# Substitutions in a nanobody modelled against HypA

## The starting design

The starting design was a 121-residue nanobody (VHH) modelled against the bacterial hydrogenase maturation factor HypA. Residues are numbered sequentially along each chain, not by an antibody scheme.

Target sequence: MHELYIAQSIISSVKKSLPNNVTADQVTHVRVEAGQLDAVVDETLIFLFDAIKAESGLSAATLTVEIIPVRCRCKACAHEFTLDLPIFLCPQCGSGDVDLLQGRGIRLTGIKADVEED

Starting binder sequence: QVQLVESGGGSVQAGGSLRLSCAASGYTSSIFRMAWFRQAPGKGDERVAVIFTDTGRTNYADSVKGRFTISQDNAKNTVYLQMNSLKPEDTALYYCASKTIDKDGDTTRNWGQGTQVTVSS

Here is the predicted structure of the unmutated complex.
């Protein structure tokens, strides 16, 4: 299941990113960016993260997912454009020779933790 | 949105024991941490004990470690502070606090009004 694998990977990344003085049960929020091309259903990813987080000690954490739109640059005419459908053609000149500027990949972009005032 | 009511305070001789209770009501599902604080005459507030309500993990102030125990009953939305081997310097207003968490991970602290504990020599 695509979103389950992604949820497990997010949890692993969070645990690797924690400083020594922060335990998993202090994490309150996790922010992730997912590229449009990764075809992530954000509601499904959040549901699966919530379902599996306690096994890894992240019981207090909630997940926010931001979908990052595809942006391309045409190599032929330098026009920058976005896509609604995965058709990699420049709308200005019709060229298929385009660079992908963004819109692919899953990135952990933020972690909040409530570290006690001790 | 969370209300906290303490009980169980009173007067006791040095070496005695008391058990405090803190009953939570309202938006209790958002509580992720409960704590006991105390304020002694002429001193600032001191966090005595904390419990993470999901995991049961606890921490204690050095001044009470080994003598006090925080525990919880999630079915009743209640935390307890068992205080043993009480000393006159434990005399204070004891109050509980909660931390609640919203969907954005921001936390808010709520306070009880407190219950007086007096330890006489």
């Amino acid at each position: 299941m695509h979103e389950l694998y992604i949820a497990q990977s997010i949890i692993s990344s969070v645990k690797k990113s924690l400083p020594n003085n922060v335990t998993a049960d202090q994490v309150t929020h996790v922010r992730v960016e997912a590229g449009q091309l990764d075809a992530v259903v954000d509601e499904t990813l959040i549901f699966l993260f919530d379902a599996i987080k306690a096994e890894s000690g992240l019981s207090a954490a909630t997940l926010t997912v931001e979908i990052i739109p595809v942006r391309c640059r045409c190599k032929a005419c330098a026009h920058e454009f976005t896509l609604d459908l995965p058709i990699f053609l420049c709308p200005q000149c019709g060229s298929g020779d385009v660079d992908l500027l963004q819109g692919r990949g899953i990135r952990l972009t933020g972690i909040k933790a409530d570290v006690e005032e001790d | 949105q969370v209300q906290l009511v303490e009980s169980g305070g009173g007067s006791v001789q040095a070496g005695g024991s008391l058990r405090l209770s803190c009953a939570a009501s309202g938006y209790t599902s958002s509580i992720f941490r409960m704590a006991w604080f105390r304020q002694a005459p002429g001193k600032g507030d001191e966090r005595v004990a904390v419990i993470f309500t999901d995991t049961g993990r606890t921490n204690y102030a050095d001044s009470v470690k080994g003598r006090f125990t925080i525990s919880q009953d999630n079915a009743k939305n209640t935390v307890y502070l068992q205080m043993n081997s009480l000393k006159p310097e434990d005399t204070a207003l004891y109050y509980c606090a909660s931390k609640t968490i919203d969907k954005d991970g921001d936390t808010t602290r709520n306070w009880g009004q407190g219950t007086q504990v007096t330890v006489s020599s």

The binder sat across a largely acidic surface. In CDR1, F32 rested against target T28 and D114, and R33 paired with target D114. CDR2 covered the target's helical D25 and Q26 and its loop residues T23 and S59. CDR3 met the target's strands at T28, H29, T62 and K112 and reached the loop running from D114 to D118, which binder framework residue R47 also engaged.

All structures and outcomes were computed rather than measured, with each change judged from the predicted interface. Every candidate was made from, and compared with, the best design so far, called the template.

## R33H and R57L

Here R33H and R57L together lowered predicted binding. In the template, R33 formed a salt bridge with target D114 and a hydrogen bond to its backbone, while R57 paired with target D25 and hydrogen-bonded to target T23. The candidate could not be placed reliably. Shorter, largely uncharged side chains probably suited the aspartates poorly, although the effects of the two substitutions could not be separated.

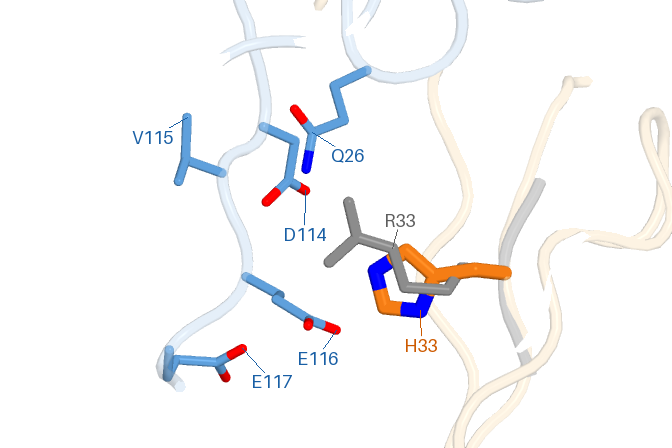
R33H overlaid on the template's pose near target D114 and E116, with the old side chain in gray, the new one in orange and target residues in blue. The close-ups each come from a single predicted structure, whose polar contacts are dashed; the text counts only contacts that most of the models share.

## R33N and D106E

Once R33N and D106E were made, the binder was predicted to grip HypA more loosely than the template did. R33 had paired with target D114, and D106 with target K112. No dependable pose emerged. Asparagine lacks arginine's charge and reach, whereas glutamate keeps aspartate's charge on a longer arm, and either change could have disturbed a salt bridge.

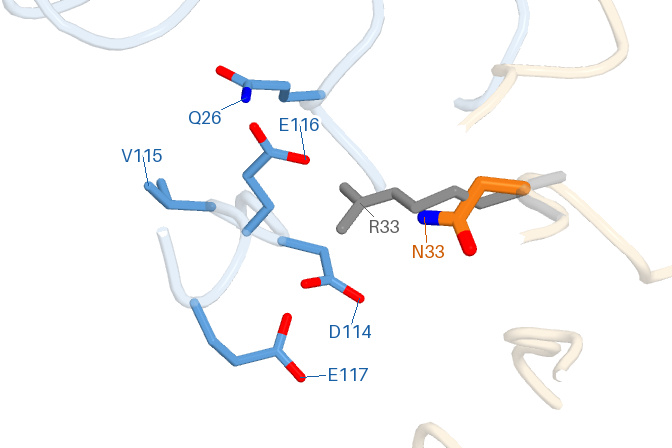
R33N superimposed on the template's pose, with target Q26 and D114 through E117.

## K99D

With K99D, the binder was expected to bind less avidly. K99, in CDR3, had lain against target D114 and formed salt bridges with it and with target E117. The candidate's placement was uncertain, but an aspartate facing these carboxylates would plausibly turn attraction into repulsion.

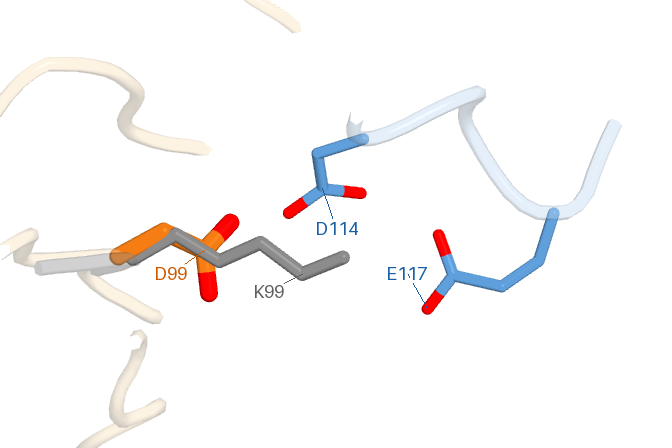
K99D overlaid on the template's pose beside target D114 and E117.

## K99Y

With K99Y in place, the binder appeared to underperform the template in the prediction. No reliable complex was obtained. Tyrosine can pack and form hydrogen bonds, but it cannot replace lysine's salt bridges to target D114 and E117, which suggested that the positive charge itself was useful.

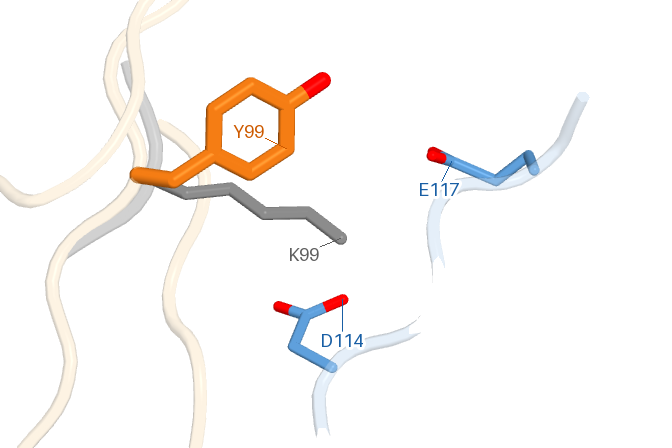
K99Y superimposed on the template's pose beside target D114 and E117.

## G105Q

The next substitution, G105Q, hurt modelled binding. G105 had hydrogen-bonded through its backbone to T28, on a target strand, and the candidate had no well-defined pose. Glycine permits close approach and unusual backbone angles, so glutamine may have crowded the strand or reshaped CDR3.

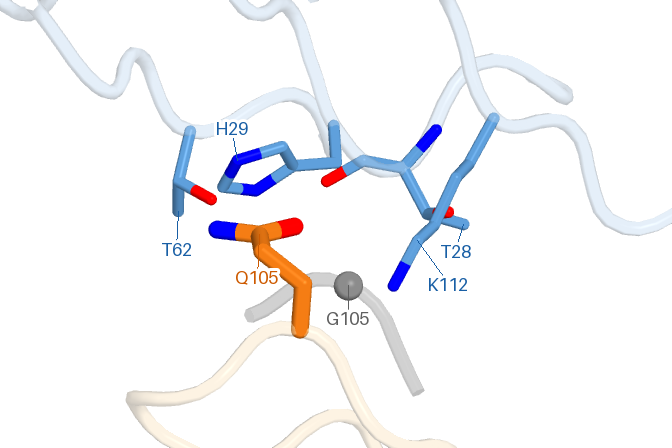
G105Q laid onto the template's pose among target T28, H29, T62 and K112.

## D104K

D104K in the binder weakened predicted binding. The backbone of D104 had hydrogen-bonded to target H29 and K112. Lysine could in principle keep such bonds, and its own placement was unresolved, so the contacts did not explain the result. Repulsion from target K112 was one possibility.

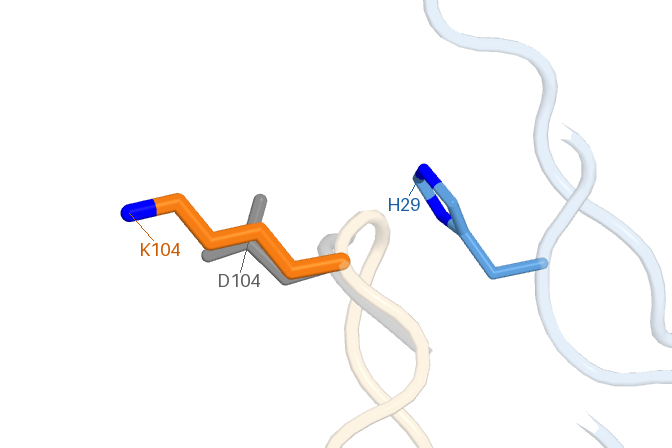
D104K overlaid on the template's pose next to target H29.

## F52A and R57Y

Here F52A and R57Y, both in CDR2, reduced computed binding. F52 had rested on target D25 and Q26, while R57 had engaged target T23 and D25. The candidate could not be positioned with confidence. Losing the ring that covered the helix, the charge that complemented it, or both could account for the decline. The starting design remained the template.

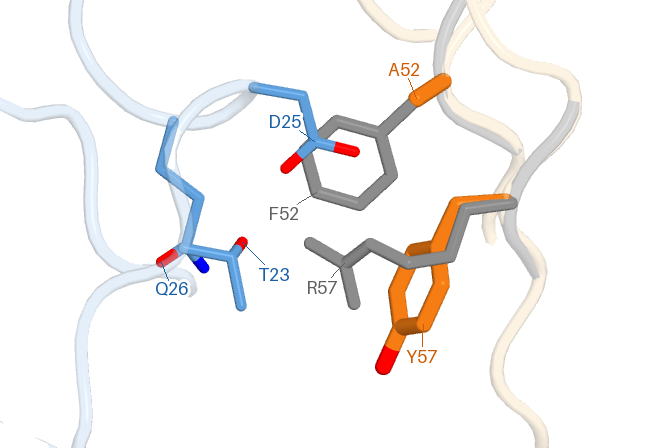
F52A and R57Y superimposed on the template's pose, with target T23, D25 and Q26.

## I101V

Once I101V was made, the binder was predicted to grip the target more tightly than the template did. Valine, one carbon smaller, kept isoleucine's contact with target T28. Elsewhere, binder R57 gained packing against target T23 and binder T107 against target T28, while the backbone of D104 lost its hydrogen bond to target K112. The smaller branched side chain may have let the binder settle closer. I101V was carried forward.

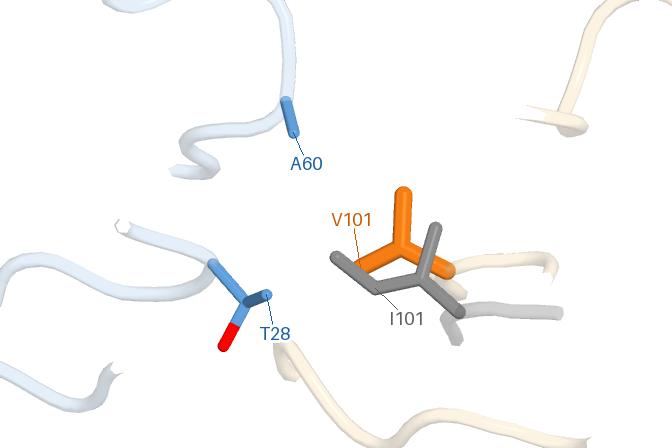
I101V with target T28 and A60.

## K99R

With K99R, the binder was expected to bind less avidly than the new template. There, K99 lay against target D114 and formed a salt bridge with it, whereas the arginine candidate gave no trustworthy pose. Charge was conserved, so the bulkier end of arginine may have fitted poorly in this setting.

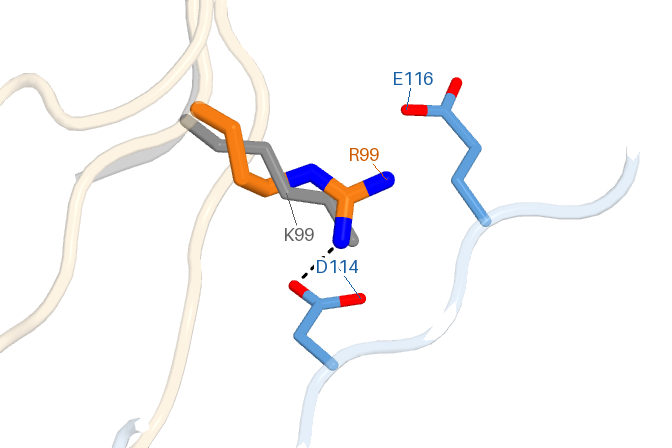
K99R with target D114 and E116.

## R33K and R57Q

With R33K and R57Q in place, the binder fell far short of the template in predicted binding. R33 had held both the side chain and the backbone of target D114, and R57 had spanned target T23 and D25. No convincing pose was found. Lysine keeps the charge but lacks arginine's broad array of hydrogen-bond donors, and glutamine cannot form a salt bridge. Either deficit could have contributed.

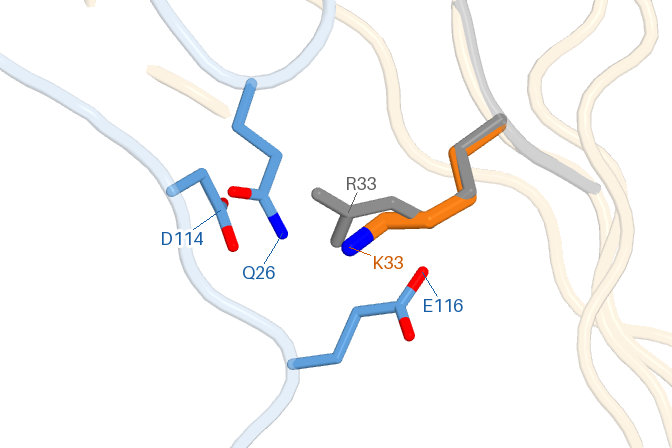
R33K laid onto the template's pose near target Q26, D114 and E116.

## F52Y

The next substitution, F52Y, helped modelled binding greatly. Tyrosine retained phenylalanine's packing against target D25, Q26 and E116 and added hydrogen bonds to target Q26 and E116. Binder V50 also came into contact with target E116. The hydroxyl probably suited this site because the ring was surrounded by polar partners. This candidate became the template.

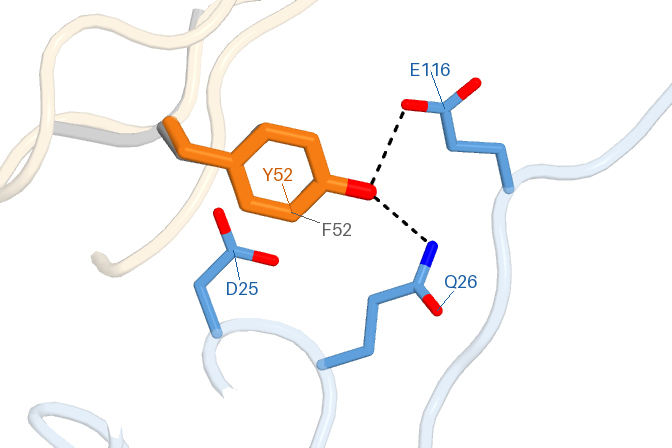
F52Y among target D25, Q26 and E116.

## D54G and D104N

D54G and D104N in the binder together strengthened predicted binding. D54 had packed against target S59, which glycine only grazed. D104 had made a backbone hydrogen bond to target H29, whereas asparagine lay in marginal contact with target H29 and K112. Binder T55, however, gained packing against target D25 and G57.

Removing negative charge may have eased the approach to an acidic surface, and glycine may have let CDR2 adjust, but neither substitution could be credited alone. Both were carried forward.

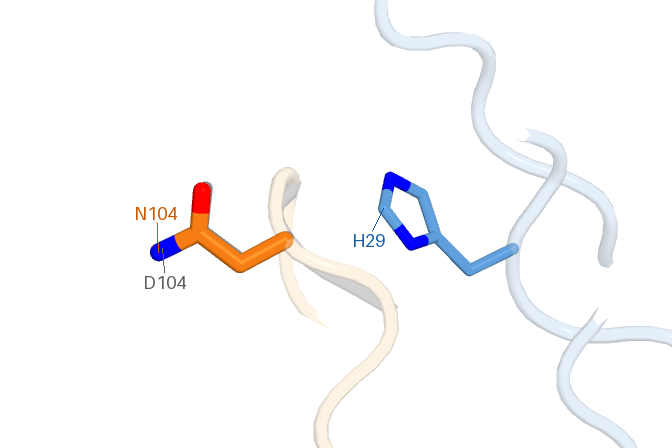
D104N next to target H29.

## F32E and Y52K

Here F32E and Y52K sharply lowered computed binding. F32 had covered target T28, A60 and D114, while Y52 had packed against target D25 and Q26 and hydrogen-bonded to the latter. The candidate lacked a reliable pose. Exchanging both rings for flexible, charged side chains probably cost packing, and glutamate may also have been repelled by target D114.

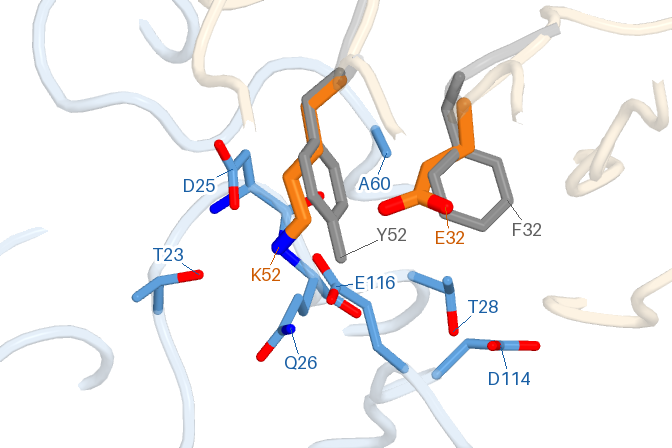
F32E and Y52K overlaid on the template's pose, with target residues including D25, Q26, T28, A60 and D114.

## G54F

Once G54F was made, the binder was predicted to hold the target more loosely than the template did. Phenylalanine packed against target S59 and A60, where glycine had only brushed S59. However, binder T55 lost its contact with target G57, and binder R47 lost a hydrogen bond to the backbone of target E117. The ring may have gained local contact at the expense of the wider fit.

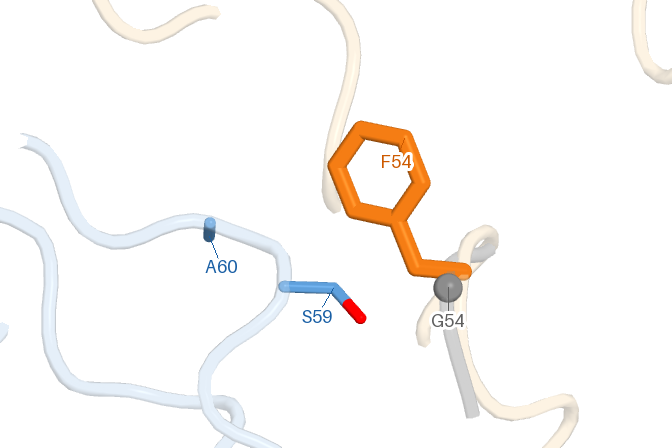
G54F beside target S59 and A60.

## Y52F

With the reversion Y52F, the binder was expected to bind less avidly. The ring still lay against target D25 and Q26, but the hydrogen bond to Q26 disappeared. Binder T107 also lost packing against target T28, while binder R109 gained a salt bridge with target E116. The result supported a role for the hydroxyl, and Y52 was retained.

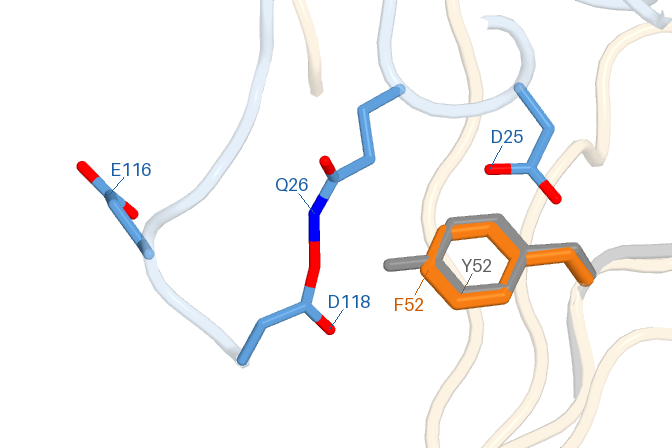
Y52F with target D25, Q26, E116 and D118.

## K99R on the updated template

With K99R in place, the binder this time appeared to roughly match the template in predicted binding. Arginine kept lysine's salt bridge with target D114. At target D118, binder F37 gained packing while binder R47 lost a salt bridge. The contrast with the earlier K99R candidate suggested that tolerance for arginine depended on the rest of the binder. The template kept K99.

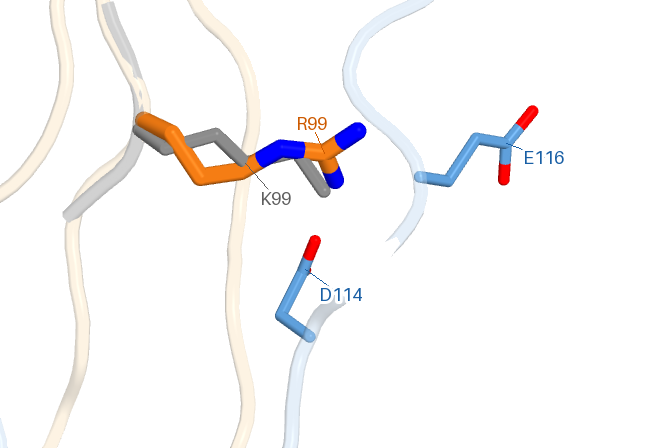
K99R on the updated template, with target D114 and E116.

## The best design

The best design carried F52Y, D54G, I101V and D104N. Its predicted binding was far better than that of the starting design, and its interface was modelled with moderate confidence.

Final binder sequence: QVQLVESGGGSVQAGGSLRLSCAASGYTSSIFRMAWFRQAPGKGDERVAVIYTGTGRTNYADSVKGRFTISQDNAKNTVYLQMNSLKPEDTALYYCASKTVDKNGDTTRNWGQGTQVTVSS

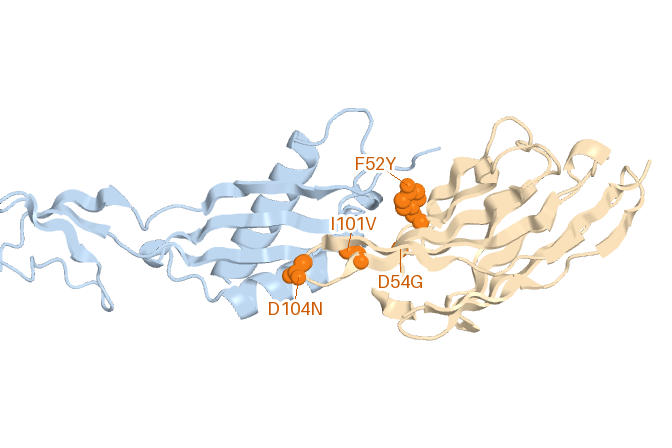
The whole final complex, with HypA in pale blue, the binder in pale orange and the side chains that differ from the start as orange spheres.

## What HypA wants from a binder

The predictions favored positive side chains facing the target's acidic residues: binder R33 and K99 at target D114, R57 at target D25, and R47 at target E116 and D118. Lysine was the safest choice at position 99, where arginine at best matched it. Every candidate that replaced R33 or R57 fared worse, although neither was changed alone, and R47 was never varied. Binder D106 supplied the opposite pairing with target K112, while binder T55 and T107 hydrogen-bonded to target D25 and D114, respectively.

For packing, the clearest preference was tyrosine at binder position 52, with its ring against the target helix and a hydrogen bond to target Q26. Around target T28, the favored design kept the aromatic F32, a compact valine at 101 and glycine at 105. Glycine at 54 and asparagine at 104 were jointly preferred to aspartates.

The predictions argued against aspartate or tyrosine at binder position 99, lysine at 104, glutamine at 105, a bulky ring at 54, and replacing the aromatics at 32 and 52 together with charged residues.